# Fitting a nanobody to the helices of an HPt domain

A surface that mixes oily side chains with acidic ones poses a chemical problem: a binder must cover the first without stripping water from the second and leaving their charges unpartnered. The target here, an HPt domain-containing protein from Psychrosphaera, presented such a surface across its helices and a loop. Every structure and effect on binding below came from computation, not experiment.

Target sequence: MKNTFCVDDLIMNFEGLPEVMLIDALESYCSEAQVYITELRSADLETSVRHAHSVKTMSKMVGARFMATICEEFEKTEGSGKVKKEHILAHWPEVKIEIETYVASLKY

Starting nanobody, numbered sequentially along the chain: QVQLVESGGGLVQAGGSLRLSCAASGSVESFWFTGWYRQAPGKQRELVAAISRRGNLGYADSVKGRFTLSRDNAKNTVYLQMNSLKPEDTAVYYCNVISGGPYWGQGTQVTVSS

In silico complex, binder last:
């Protein structure tokens, strides 16, 4: 069931683009989402909900399904449900490493 | 939300040139990708050219050497210079951007007569 990073979603969302530009999309995701994740650590609730929305949107675009799911749940419940900010923070290194590993496999 | 305004399509004889423009409501250098796709009658939409935020360019093989994609960040506009046009280039050309999700223009018709 775990779908940390789904390459099929990535390919579908970027239909027709060459491999070098899929790499650009993934690297853009890692750098931009990292900014939101870093800010999330000390953000108040209102800002945290906005950041979760941004990370959700970017995650869907690159195929990071589980990150998108937990960000959506946090956003929808505004942190009052089962998914807490700490779940998003804890998952980020896993998805980032998986994406970076995939990118490295394409470059070498 | 991103709005796209396309221009520059039309009718041209084979061997001629056209320049397509796509003006965006956001910073074009901040989009992950900006570019053009085309769709001929009875065919699937295909990539023509795209430029990434980092400046990497992608061209369909059928247009390499004839089409040039450029980006003017000050005007938030992407241009497709189309030279040595052929009847098989006849299609509706769509501007496309990726910024958190895909956005498409309305399309502009390019018709190349023999």
């Amino acid at each position: 069931m775990k779908n940390t990073f789904c390459v099929d979603d990535l390919i579908m969302n970027f239909e027709g683009l060459p491999e070098v530009m899929l790499i650009d999309a993934l690297e853009s995701y890692c750098s931009e989402a990292q900014v939101y994740i870093t800010e999330l650590r000390s953000a108040d609730l209102e800002t945290s909900v906005r950041h979760a929305h941004s990370v959700k949107t970017m995650s869907k675009m690159v195929g990071a399904r589980f990150m998108a799911t937990i960000c959506e749940e946090f956003e929808k419940t505004e942190g009052s449900g089962k998914v807490k900010k700490e779940h998003i923070l804890a998952h980020w290194p896993e998805v980032k490493i998986e994406i970076e590993t995939y990118v490295a496999s394409l470059k070498y | 939300q991103v709005q796209l305004v396309e221009s520059g399509g039309g009718l041209v004889q084979a061997g001629g040139s056209l320049r397509l423009s796509c003006a965006a409501s956001g910073s074009v250098e901040s989009f992950w990708f900006t570019g053009w796709y085309r769709q001929a009658p009875g065919k699937q939409r295909e990539l023509v050219a795209a430029i990434s935020r980092r400046g990497n360019l992608g061209y369909a093989d059928s247009v390499k050497g004839r089409f040039t994609l450029s980006r003017d960040n000050a005007k938030n506009t992407v241009y497709l210079q189309m030279n040595s046009l052929k009847p098989e280039d006849t299609a509706v050309y769509y501007c496309n951007v990726i910024s958190g999700g895909p956005y498409w223009g309305q399309g502009t018709q390019v018709t190349v007569s023999s």

At the outset, binder W32 lay among target F14, Y29, M58, M61 and V62 and hydrogen-bonded to target E32, while CDR2 faced the acidic target residues D24, E27 and E32. Each variant was built on the baseline, the best design up to that point. Mutations always refer to the binder.

## CDR1, CDR2 and the acidic helix

The first variant combined F33Y, R53K and R54S. Binder F33 had rested against target F14, L17, M21 and A25; R53 had bonded to target S28 and E32, and R54 had formed a salt bridge with target E27. With these installed, the nanobody was predicted to be an inferior binder. The lysine kept the E32 salt bridge but not the S28 hydrogen bond, the serine found no steady partner, and binder W32 lost target E32 and V62. These losses may have outweighed a new bond from the tyrosine to the target's M21 backbone.

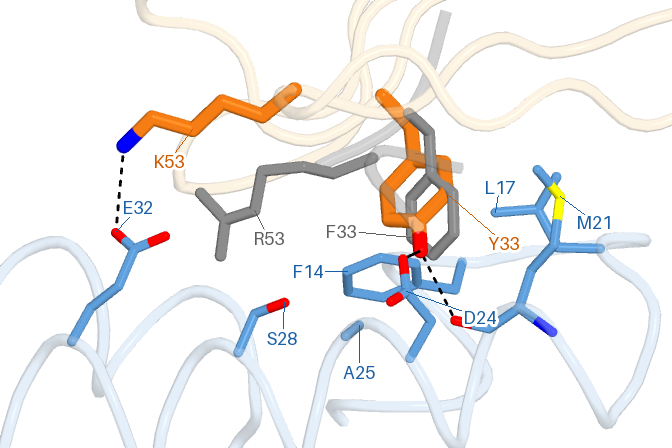
F33Y and R53K near target F14, L17, M21, S28 and E32, with old side chains gray, new ones orange and target residues blue. Each close-up shows one of several predicted models, with close polar atoms joined by dashes; a bond that most other predictions lack is treated as absent in the text.

F33Y came next with G100R and G101S, replacing that same phenylalanine and CDR3 glycines that grazed target M61. Predicted binding persisted unchanged. The arginine hydrogen-bonded to target Y36 and S54, while the tyrosine kept only target F14 and L17, so gains and losses may have cancelled.

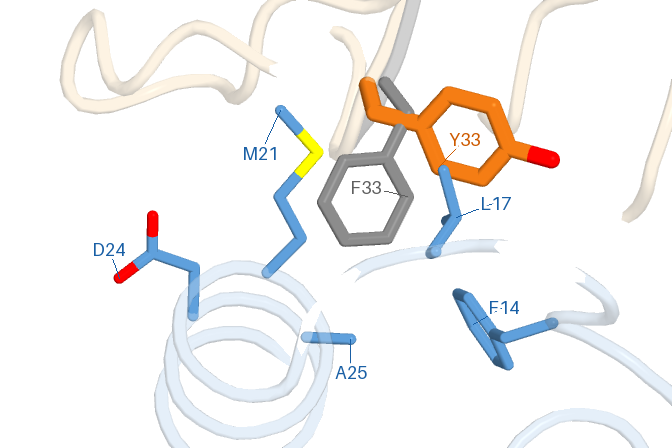
F33Y beside target F14, L17, M21 and A25.

S52R and G100T replaced a serine hydrogen-bonded to target D24 and a glycine skimming target T57 and M61. With both applied, modelled binding was sharply reduced. The complex could not be placed reliably, leaving no contacts to interpret. Arginine may have been too long for the serine's niche, but the threonine could also have contributed.

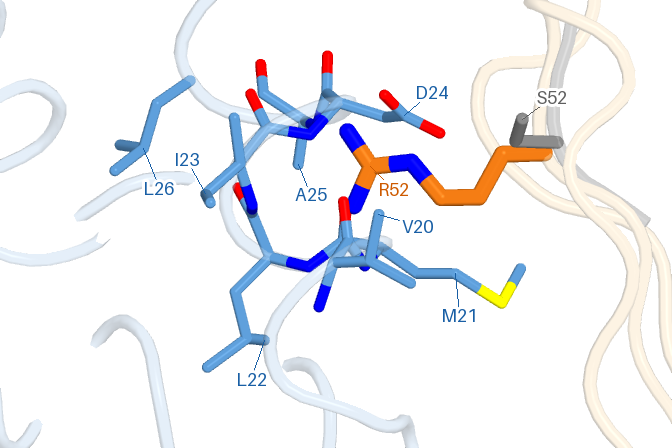
S52R, laid onto the earlier design's pose, near target V20, M21, D24 and A25.

E29A and R54G removed a glutamate with no lasting target contact and the arginine that lay along target D24 and E27. Against the baseline, the prediction was a tie. Neither new residue engaged the target, though binder G100 gained a backbone hydrogen bond to target M58. The E27 salt bridge seemed dispensable, as exposed ion pairs often are.

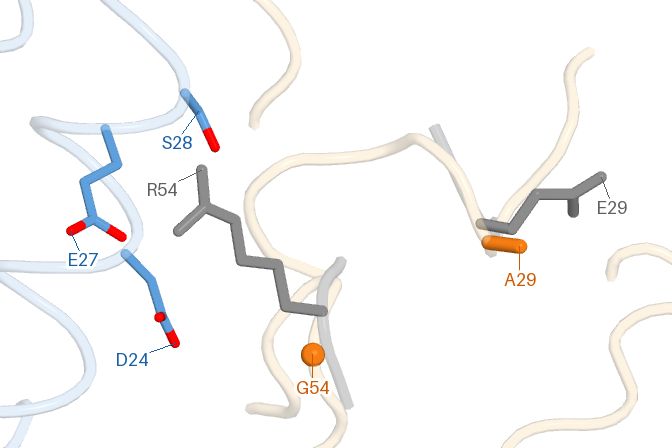
R54G and E29A, with target D24, E27 and S28.

R53Y and G100N changed the partner of target S28 and E32 and the glycine near target T57. With this pair, the complex was expected to be less stable. The tyrosine hydrogen-bonded to target E32 and the asparagine met target T57, but the salt bridge was gone. Binder W32 again lost target E32 and V62, a plausible part of the cost.

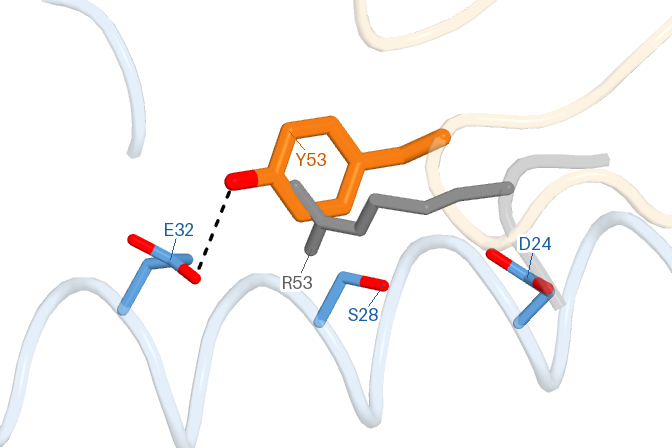
R53Y beside target D24, S28 and E32.

## The surface around target P18 and M21

L57R and G58A altered CDR2 residues that only brushed target M21 and, for the glycine, P18. With them installed, the nanobody was predicted to be a superior binder, and it became the baseline. The arginine remained peripheral, while the alanine settled against target P18. Its methyl group may have filled a small gap, although neither mutation was tested alone.

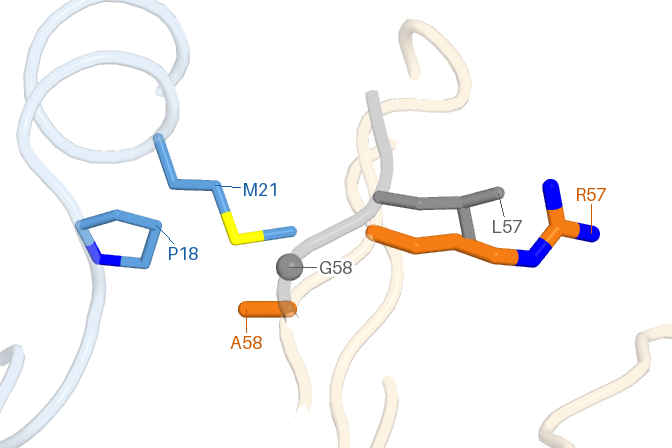
G58A and L57R near target P18 and M21.

S30N, F33W and G100L changed a serine at the fringe of target E32, the phenylalanine over target F14, L17, M21 and A25, and the glycine near target T57, M58 and M61. Predicted binding deteriorated greatly. The asparagine and leucine contributed little contact, and the new tryptophan missed target A25. Binder W32 lost target E32 and V62, and binder R53 its bond to target S28, suggesting that the larger ring disturbed its neighbours.

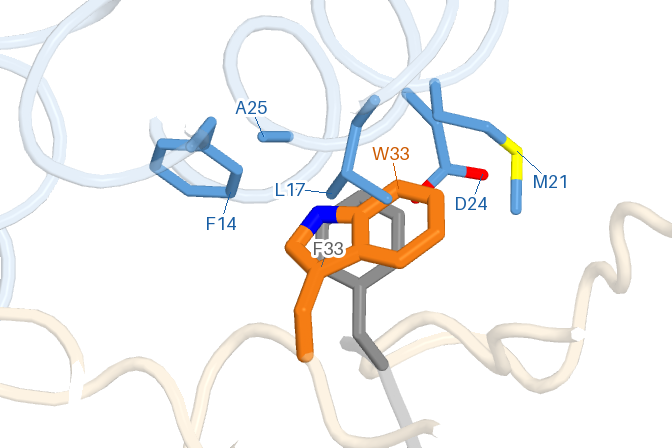
F33W among target F14, L17, M21 and A25.

F33Y, R53D and G100A revisited that phenylalanine and glycine, along with the arginine paired with target E32. With these applied, modelled binding was reduced. The tyrosine bonded to the target backbone at M21 and L22, and the alanine made only glancing contact. The aspartate kept a bond to target S28 but brought negative charge close to E32, a likely source of repulsion.

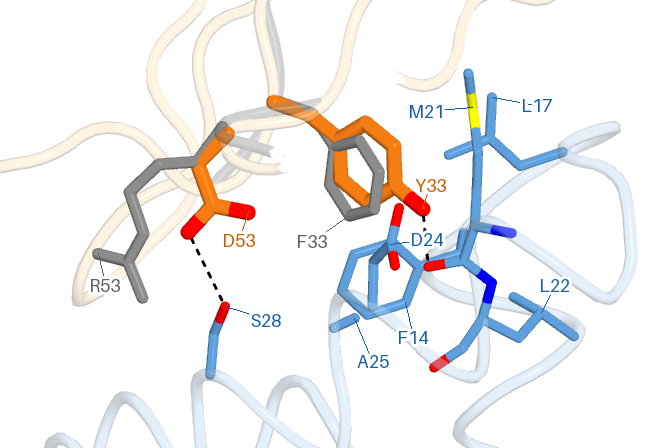
F33Y and R53D, with target F14, L17, M21, L22 and S28.

## CDR3 and the hydrophobic patch

G100H and G101N replaced glycines hovering near target T57 and M61. In predicted binding, variant and baseline came out level. The histidine bonded to target E32 and lay against Y36 and M58, while the asparagine stayed marginal. Binder I98 lost target M61, perhaps offsetting the gain.

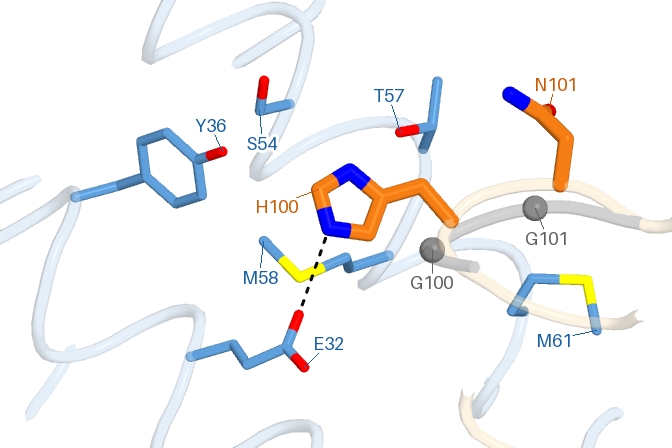
G100H and G101N near target E32, Y36, T57, M58 and M61.

I98P replaced an isoleucine that contacted target F14 and M61. With proline there, the complex was expected to be less stable. The proline touched target N13 and F14 but not M61, which binder P102 also lost. Its rigid backbone probably reshaped CDR3.

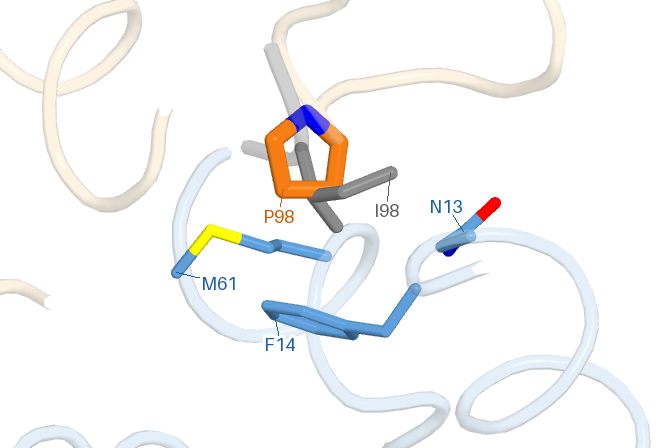
I98P near target N13, F14 and M61, with the old binder laid onto the new pose.

F33W, N56Y and G100M changed the phenylalanine on the hydrophobic patch, an asparagine bonded to target D24, and the glycine near target T57. So equipped, the nanobody was predicted to be a far poorer binder. The tyrosine covered target M21 and D24 without the hydrogen bond, and the methionine met target T57. Binder W32 and R53 suffered the same losses as with the earlier F33W, again hinting at crowding.

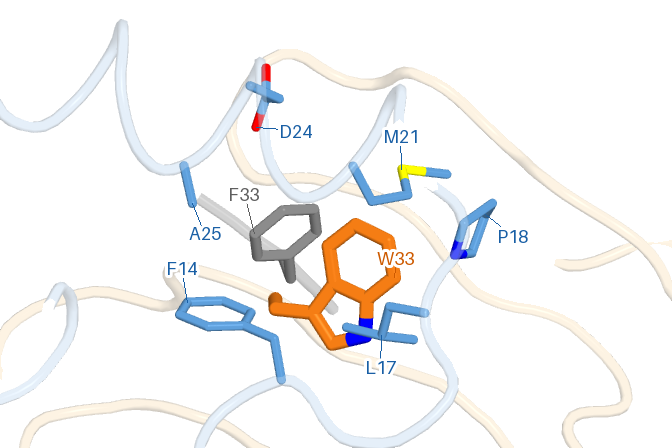
F33W beside target F14, L17, P18, M21 and A25.

F33I alone replaced the ring that touched target F14, L17, M21 and A25. Predicted binding improved, and this variant became the baseline. The isoleucine kept target F14, L17 and M21, while binder W32 now reached target A25. The smaller side chain may have let the tryptophan seat more fully.

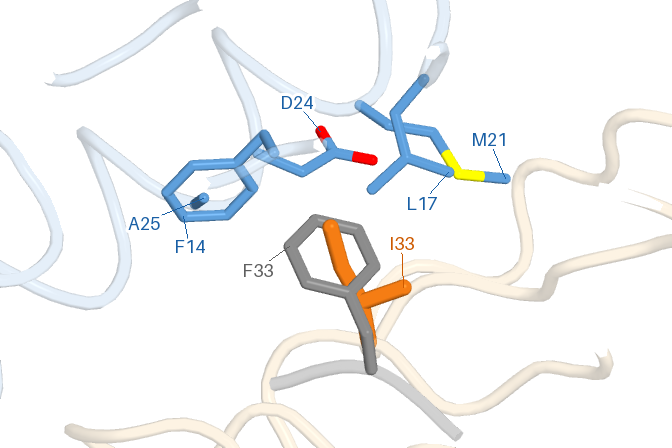
F33I among target F14, L17, M21 and A25.

I98Y changed the isoleucine against target F14 and M61. With it applied, modelled binding was maintained. The tyrosine kept both partners and added target L17, so the ring evidently fitted, though the contacts did not explain why it gained nothing.

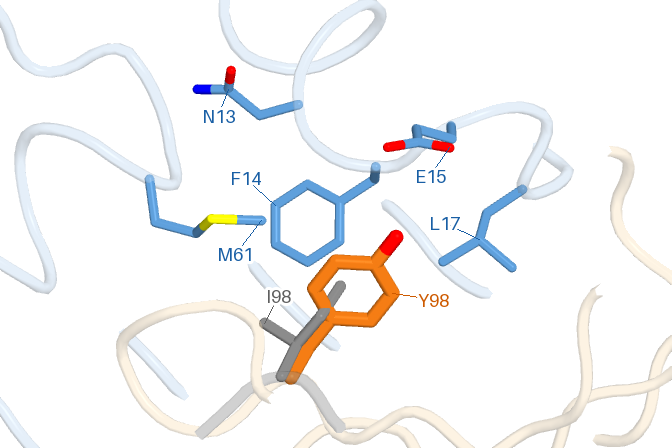
I98Y near target F14, L17 and M61.

## The rim near target E32 and T57

R54L, I98Y and G100H together replaced the partner of target D24 and E27, the isoleucine on target F14 and M61, and the glycine skirting target T57, M58 and M61. The predicted advantage went to the variant, making it the baseline. The leucine rested on target D24, and the tyrosine again added L17. The histidine hydrogen-bonded to target E32 and T57 and contacted S54 and M58. Tying those helices together plausibly helped, but an earlier variant containing G100H had only tied, so the combination may have mattered.

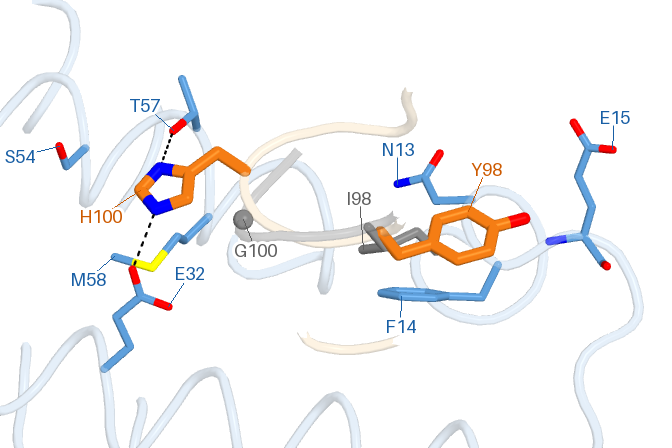
I98Y and G100H, with target F14, E32, S54, T57 and M58.

G101S altered a glycine in faint contact with target M61. The complex was expected to be as stable as before. The serine remained just as peripheral, while binder H100 traded target S54 and T57 for closer contact with E32 and Y36, apparently an even exchange.

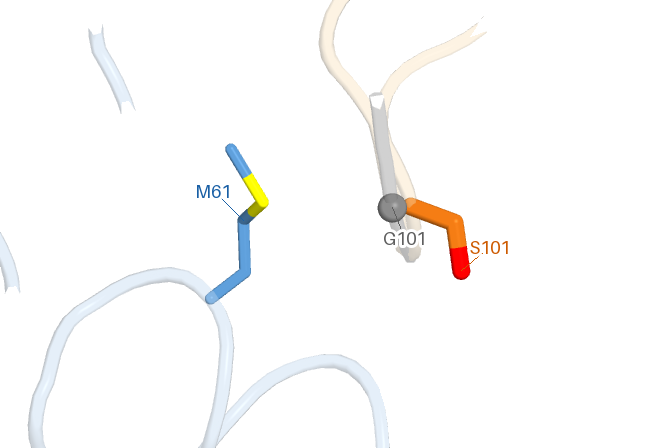
G101S near target M61.

H100V replaced the histidine bonded to target E32 and T57. With valine installed, the nanobody was predicted to be a much weaker binder. The valine touched only target T57. Short, branched and unable to form side-chain hydrogen bonds, it probably could not span this polar rim.

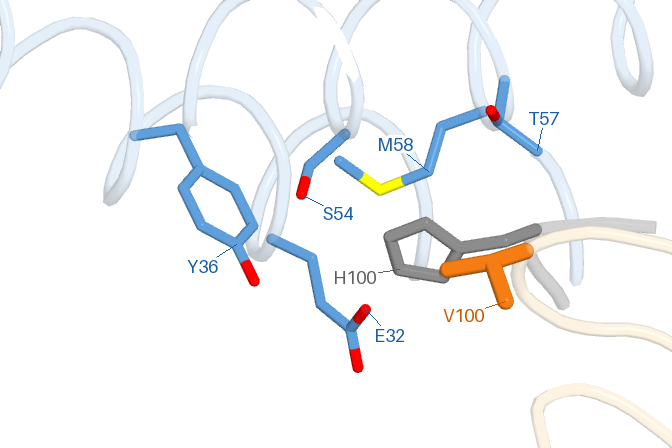
H100V beside target E32, Y36, S54, T57 and M58.

## The whole interface

The best design carried F33I, R54L, L57R, G58A, I98Y and G100H. It was predicted to bind far better than the start, with a confidently modelled interface.

Final sequence: QVQLVESGGGLVQAGGSLRLSCAASGSVESFWITGWYRQAPGKQRELVAAISRLGNRAYADSVKGRFTLSRDNAKNTVYLQMNSLKPEDTAVYYCNVYSHGPYWGQGTQVTVSS

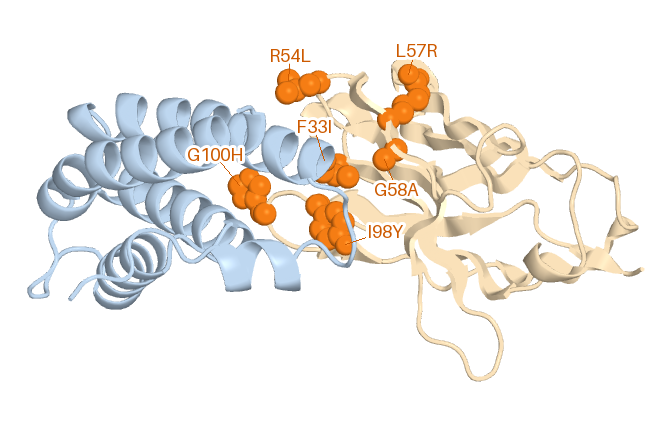
The final complex, with the target pale blue, the binder pale orange and side chains that differ from the start as orange spheres.

The predictions favored a hydrophobic centre built on binder W32, which was never mutated and covered target F14, A25, Y29, M58 and V62 while bonding to E32. Beside it they favored a compact isoleucine at binder position 33 for target L17 and M21, and isoleucine or tyrosine at 98 for target F14 and M61. Alanine at binder 58, introduced with L57R, suited target P18.

Around that centre, the preferred design supplied polar partners: binder S52 and N56 for target D24, H100 for target E32 and T57, and framework Y37 and R45 for target E15. Binder position 54 needed no charge. Every variant replacing binder R53 fared worse, though each carried other mutations and the final model lacked its salt bridge.

The predictions argued most directly against proline at binder 98 and valine in place of H100. With less certainty, because those mutations came in groups, they also discouraged tryptophan at binder 33, bulky residues at 52 or 56, and negative charge facing target E32.